The target was a universal stress protein from Streptomyces.

Target sequence: MTRIGVTGHRDLPEAVLPRVRVGIETALGRGGSRATEALTSLAPGADQLFAALALARRIPVTAVIPGMDYEAHLGGADTRAAYRGLLSACAQRIEMPAEPTHEDAYFAAGRWIVDHVDRLVAVWDGQPARGLGGTGDVVAYARRNAVPVSVLWAPGAIRR

Starting minibinder sequence: MSADSEASELLKALARGEVTEESIRRFLKAQGFSEEDISEILRLVRVYKSKGLDIKDIVLFLVIAKFTVPKSELIEALREVVEEASQ

This is the structural model for those sequences.
């Protein structure tokens, strides 16, 4: 039984996409070594790619929804439609308690994922989080709690 | 009809259980794929479906991959998804 979580940037430069895709596929595993559960908040970018790859490989996805008006803050119509489509295909939905700020809500969801997985995939440029609950904060939390982290990024690529 | 409009139409068709090869073809044309590449993508979708797998998951992959995988690499990414899903 292997549960894999994801955290990562929403805006992925084109240069990192091949490494990120292959790294996610490696973390999800193959055949009998395939992950038994994938956990994500379905944010645009890293999260949605992770979920799509897991679902297409018949790995059940658990959506961990930040305690806020989350869908309304995901961007434009196509991004929200993709979110709804992925969410409808998830095996389970965890709705986190409300938080005072969006940053608190994001970080609470990230910690919950880390607390319920055996490994974390981080699509992350290695830079400190720009605000509370960013990718760097979730990675730091995972490391403090001895959850192995696989960091996926291309050398020299710059986050937009 | 724009590329964004075709993605929305495909997702609507998916929600209604009405996805066809023609709806996938229209989406791919709108994304600028050649007829040769569209034919290969549709072949891979048929392989996925022939394994008894849910077409919803491969359609979601195509839509998400449009936003997150370079167009030049989509077919190889799809091959890998189909191969692994068959195991």
């Amino acid at each position: 039984m292997t549960r894999i979580g994801v955290t990562g940037h929403r805006d992925l430069p084109e240069a990192v996409l091949p490494r990120v895709r292959v790294g996610i596929e490696t973390a999800l595993g193959r055949g009998g070594s395939r992950a038994t559960e994938a956990l994500t908040s379905l944010a645009p970018g890293a999260d949605q790619l992770f979920a799509a790859l897991a679902l297409a490989r018949r790995i059940p996805v658990t959506a961990v929804i930040p305690g806020m008006d989350y869908e309304a803050h995901l961007g434009g119509a196509d991004t929200r439609a993709a979110y709804r489509g992925l969410l409808s295909a998830c095996a389970q939905r965890i709705e986190m308690p409300a938080e005072p700020t969006h940053e608190d809500a994001y970080f609470a969801a990230g910690r919950w994922i880390v607390d319920h997985v055996d490994r974390l995939v981080a699509v992350w440029d290695g830079q400190p989080a720009r605000g509370l609950g960013g990718t760097g904060d979730v990675v730091a939390y995972a490391r403090r709690n001895a959850v192995p982290v696989s960091v996926l990024w291309a050398p020299g690529a710059i986050r937009r | 009809m724009s590329a964004d409009s075709e993605a929305s139409e495909l997702l609507k068709a998916l929600a209604r259980g009405e996805v066809t090869e023609e709806s996938i073809r229209r989406f791919l044309k709108a994304q600028g794929f050649s007829e040769e590449d569209i034919s290969e993508i549709l072949r891979l979708v048929r392989v996925y479906k022939s394994k008894g797998l849910d077409i919803k998951d491969i359609v979601l992959f195509l839509v998400i991959a449009k936003f997150t995988v370079p167009k030049s690499e989509l077919i190889e990414a799809l091959r890998e998804v189909v191969e692994e899903a068959s195991q």

All structures and binding effects described here were computed, not measured.

The first round made V69L, in the binder's loop between helices 4 and 5, and predicted binding improved. Valine had touched target R21, whereas leucine also reached target L49. The longer hydrophobic side chain probably filled this space better, outweighing the loss of a backbone hydrogen bond between binder A85 and target R58. This design became the template, the basis for further changes.

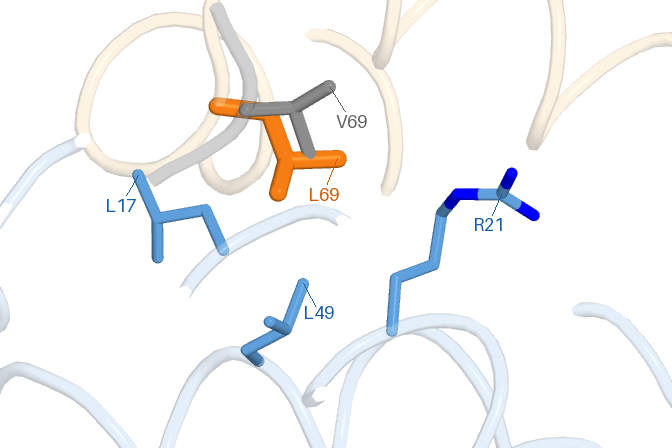
V69L beside target L17, R21 and L49, with the old side chain in gray, the new one in orange and target residues in blue. Each close-up shows one of several predicted models, with close polar atoms joined by dashes; the discussion ignores those that don't recur across predictions.

D4N, in helix 1, left predicted binding essentially unchanged. Aspartate had placed a negative charge near target D78, and asparagine kept the contact without the charge. Relieving that repulsion was apparently not enough on its own, and the template stayed as it was.

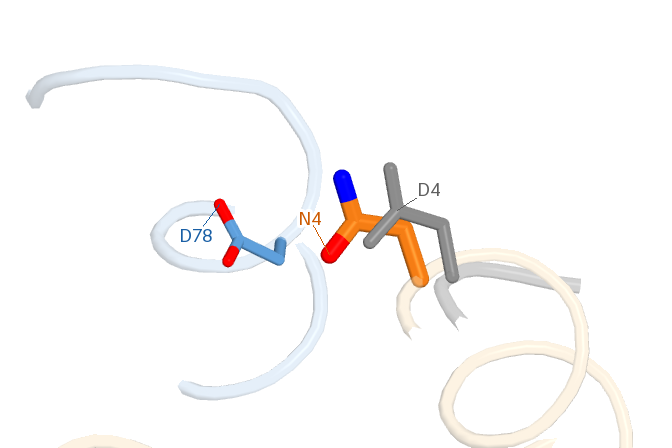
D4N next to target D78.

With F61L, in helix 4, the design ranked about the same. Leucine preserved the contacts with target A52 and L53 and added target A56, suggesting that this hydrophobic patch did not require an aromatic ring. The template retained F61.

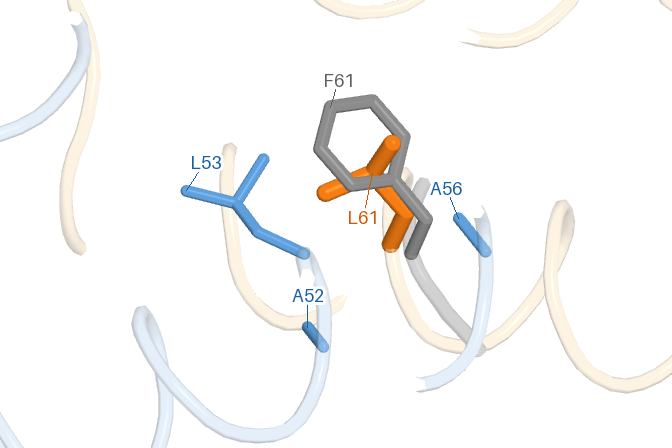
F61L facing target A52, L53 and A56.

The next round combined T68S/P70A, in helix 4 and the following loop, and underperformed in silico. Serine still touched target L49, but alanine lost proline's contact with target L17. That loss, or a more flexible loop, may have been responsible, although neither change was tested alone. Both were dropped.

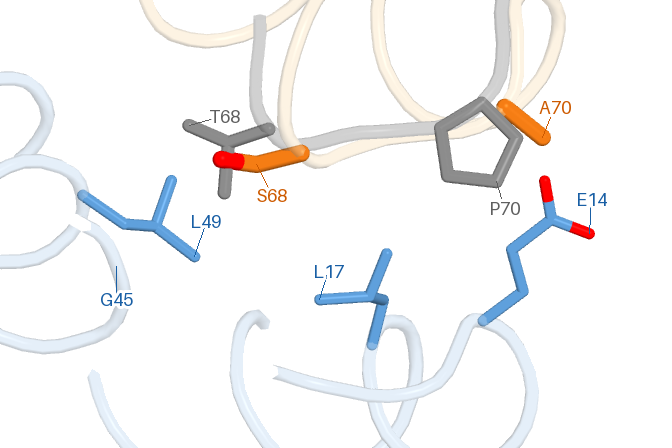
T68S/P70A near target E14, L17, G45 and L49.

E73M, in helix 5, made no clear difference to predicted binding. Glutamate had touched target P18 and formed a salt bridge with target R21, while methionine lay against both and reached target L17. Nonpolar contact may have compensated for the lost charge pair. E73 remained in the template.

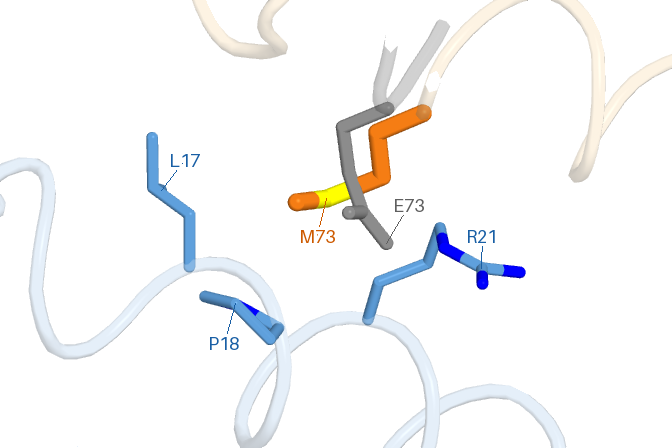
E73M alongside target L17, P18 and R21.

K56Y/E73Y, in helices 4 and 5, was predicted to destabilize the complex severely. Binder Y56 exchanged a contact with target A89 for hydrogen bonds to target S88 and the backbone of target G85. Binder Y73 still touched target P18 but, unlike methionine, gave up target R21 altogether. Either change could have caused the decline, and neither was kept.

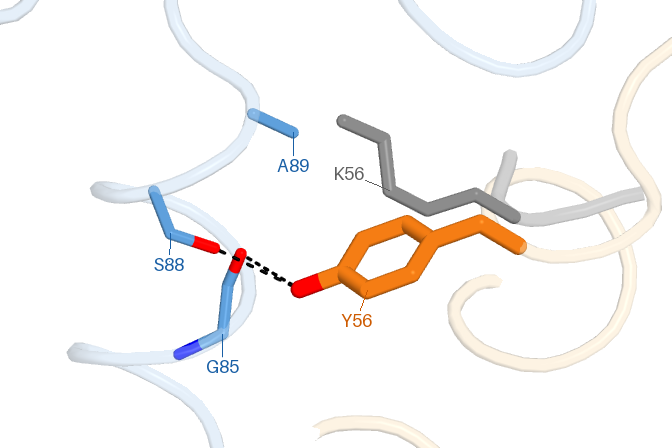
K56Y with target G85, S88 and A89.

E73Y/E76M, both in helix 5, also ranked far worse and was discarded. Tyrosine again lost the salt bridge to target R21, which binder residue 76 only grazed as either glutamate or methionine. As the change shared by both pairs, E73Y was the likely cause, though it was never isolated.

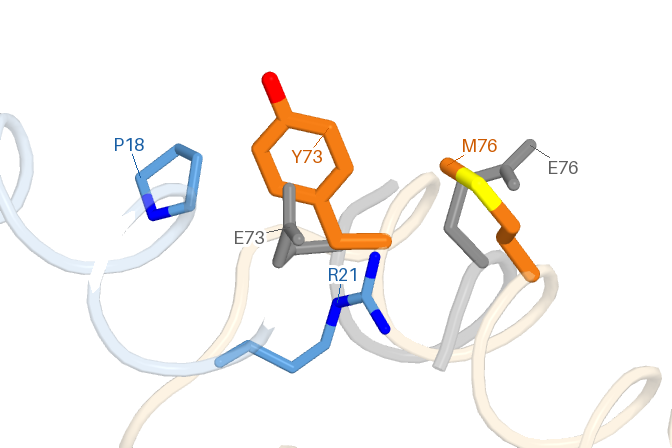
E73Y/E76M near target P18 and R21.

D57Y, in helix 4, outperformed the template in silico and was carried forward. Aspartate had rested against target L55, and tyrosine spanned both target L55 and A89. An aromatic ring plausibly suited these nonpolar side chains better than a short, charged group that prefers water.

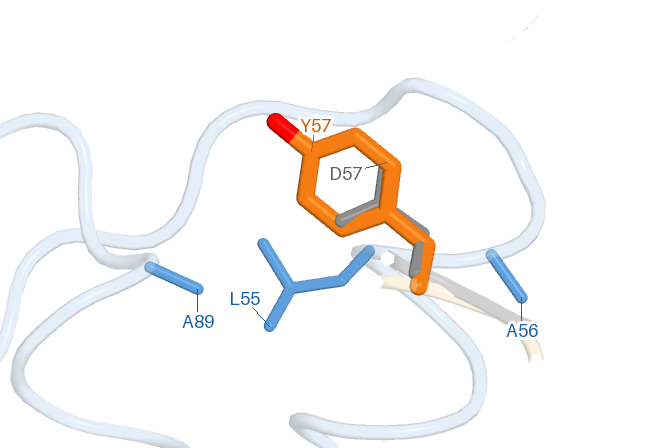
D57Y beside target L55, A56 and A89.

In helix 1, D4K/S8I was predicted to stabilize the complex. Lysine put a positive charge in place of a negative one next to target D78, though no salt bridge appeared. Isoleucine traded serine's hydrogen bond to that aspartate for close contact with target A77 and D78. Since D4N had made little difference, the gain probably involved more than removing repulsion, but it could not be assigned to one change. Both entered the template.

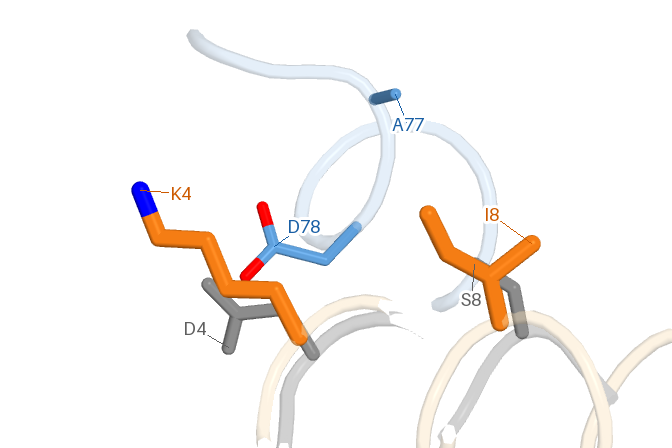
D4K/S8I facing target A77 and D78.

F67K/E80S/V81I, across helices 4 and 5, ranked better and became the new template. Binder K67 formed a salt bridge with target D78, a more natural partner for that acid than the former phenylalanine. Binder S80 hydrogen-bonded to target R57, where glutamate had paired with target R30 but also sat against the acidic target E25. Binder I81 kept valine's contact with target A56. This round alone could not separate their contributions.

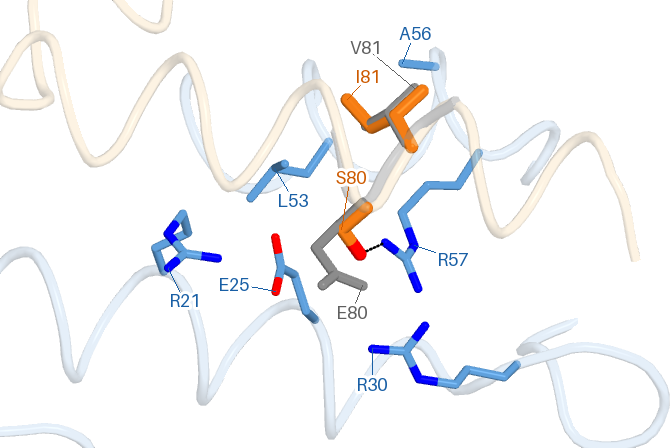
E80S and V81I among target R21, E25, R30, L53, A56 and R57.

After K67A, in helix 4, predicted binding was about the same. Alanine lost the salt bridge to target D78 and made no lasting contact of its own. The previous gain therefore probably came from the helix 5 changes or from removing phenylalanine, rather than from this charge pair. The template kept K67.

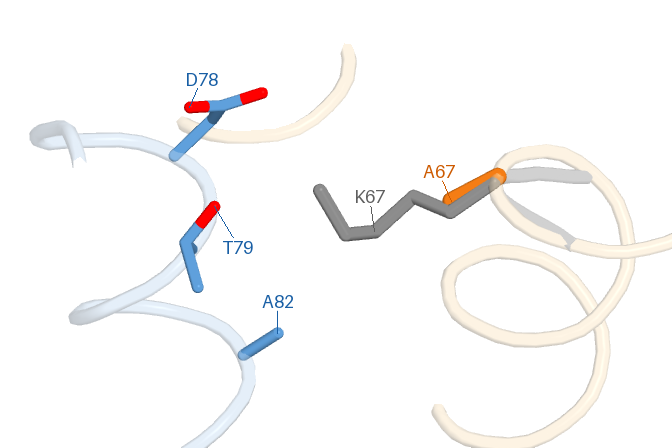
K67A near target D78, T79 and A82.

E76I/A85Q, in helix 5, ranked level with the template and was not adopted. Both positions had been at the fringe of the interface. Now isoleucine leaned on target R21 and glutamine hydrogen-bonded to target R58. Meanwhile, binder E84 gained a salt bridge to target R57 but lost its hydrogen bond to the backbone of target G31, which may have offset the additions.

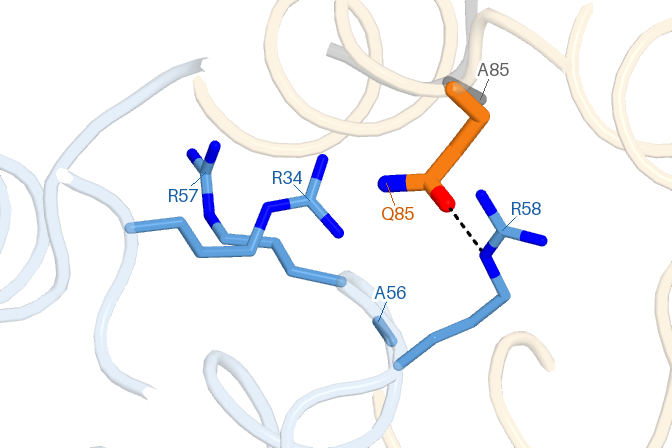
A85Q with target R34, A56, R57 and R58.

L60Y/L69Y/S80H, spanning helix 4, the loop and helix 5, reduced predicted binding. Binder Y60 added a hydrogen bond to the backbone of target G85, and binder Y69 gained one to target E25 while leaving target L17. Binder H80 touched target R30 instead of bonding to target R57. Binder P70 and E73 also lost contact with target L17 and P18, respectively, so the bulkier residues may have displaced the loop region. The template was left alone.

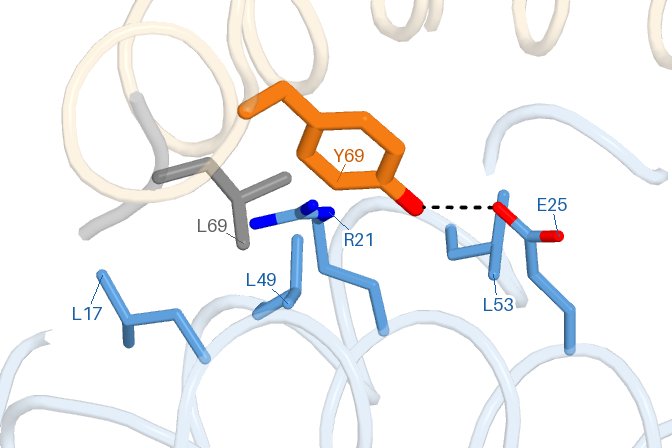
L69Y among target L17, R21, E25, L49 and L53.

K4F/Y48N/F61S, in helices 1, 3 and 4, ranked far worse and was set aside. The binder could not be placed reliably on the target, so its new contacts were unknown. In the template, binder K4 had touched target D78, Y48 had hydrogen-bonded to the backbone of target A56, and F61 had covered target A52 and L53. Shrinking two aromatic residues to small polar ones may have removed important support, but K4F could also have contributed.

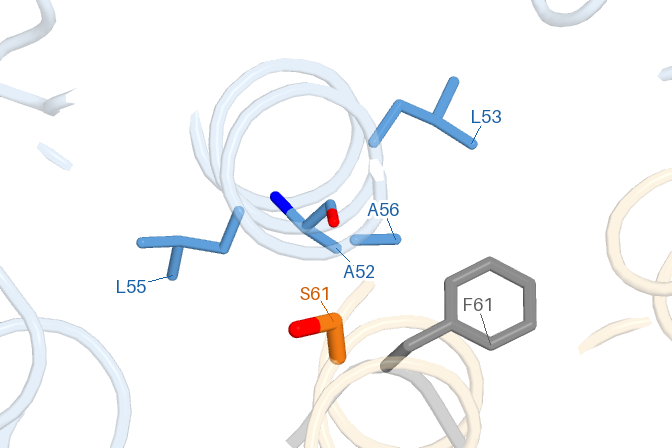
F61S shown with target A52, L53, L55 and A56.

Predicted binding fell sharply with I64L/A85R, in helices 4 and 5, and neither change was kept. Leucine met the same target residues as isoleucine (Q48, A52, A82 and L86), while arginine found no steady partner where alanine had brushed target R58. These contacts did not readily explain so large a drop. Altered branching at position 64 or added positive charge near the target's arginines might have shifted the binder, whose residues 68, 69 and 73 all lost contacts.

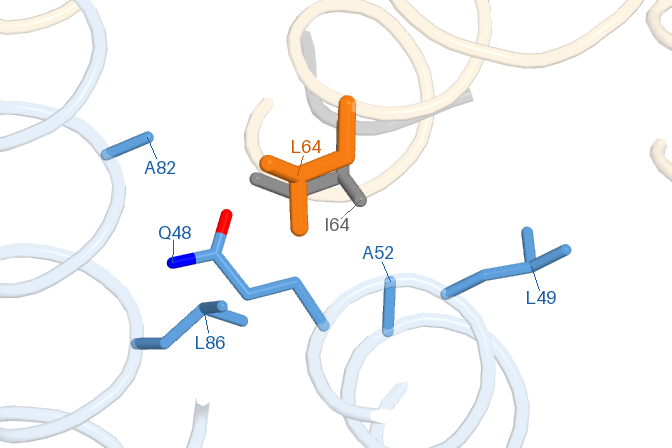
I64L among target Q48, L49, A52, A82 and L86.

T68V, in helix 4, was neutral in silico and was not carried forward. Valine, similar in shape to threonine, kept the contact with target L49 and added target G45, while binder L69 lost touch with target L17. The threonine hydroxyl thus seemed dispensable.

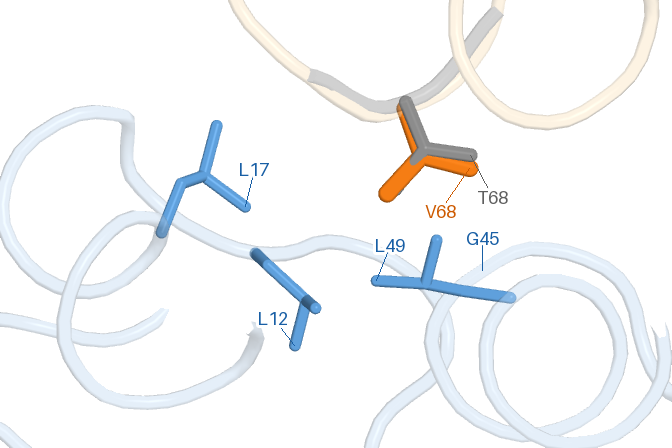
T68V near target L12, L17, G45 and L49.

The best design overall carried D4K/S8I/D57Y/F67K/V69L/E80S/V81I. It ranked far better than the starting design, and its interface was modelled with confidence.

Final sequence: MSAKSEAIELLKALARGEVTEESIRRFLKAQGFSEEDISEILRLVRVYKSKGLDIKYIVLFLVIAKKTLPKSELIEALRSIVEEASQ

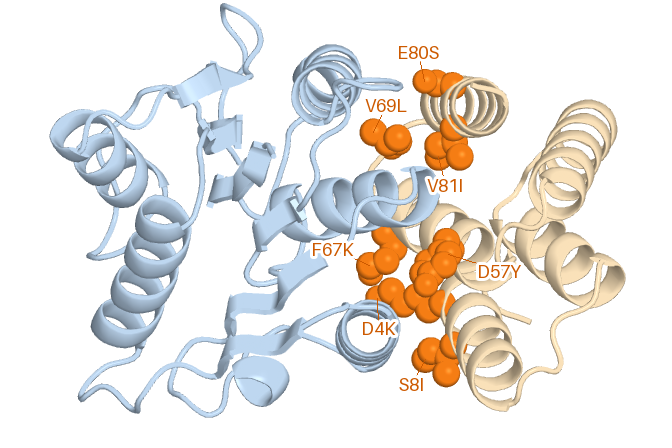
The whole final complex, with the target in pale blue, the binder in pale orange and side chains that differ from the start as orange spheres.

Taken together, the predictions favored a binder that laid helix 4 and the following loop across the target's nonpolar L17, L49, A52, L53, L55, L86 and A89. The clearest preferences were for tyrosine at binder position 57 and leucine at 69. Position 61 accepted phenylalanine or leucine, and 68 accepted threonine or valine. Position 73 accepted glutamate or methionine, both of which reached target R21. At the edges, the predictions favored binder K4 with I8 near target D78, and the group K67, S80 and I81, within which lysine was replaceable.

They also favored retaining binder Y48, K56, I64 and P70 and avoiding tyrosine at 69 or 73, serine at 61 and arginine at 85, although all of that evidence came from combined changes. Extra hydrogen bonds and salt bridges did not reliably improve predicted binding, especially when existing contacts around the loop were lost.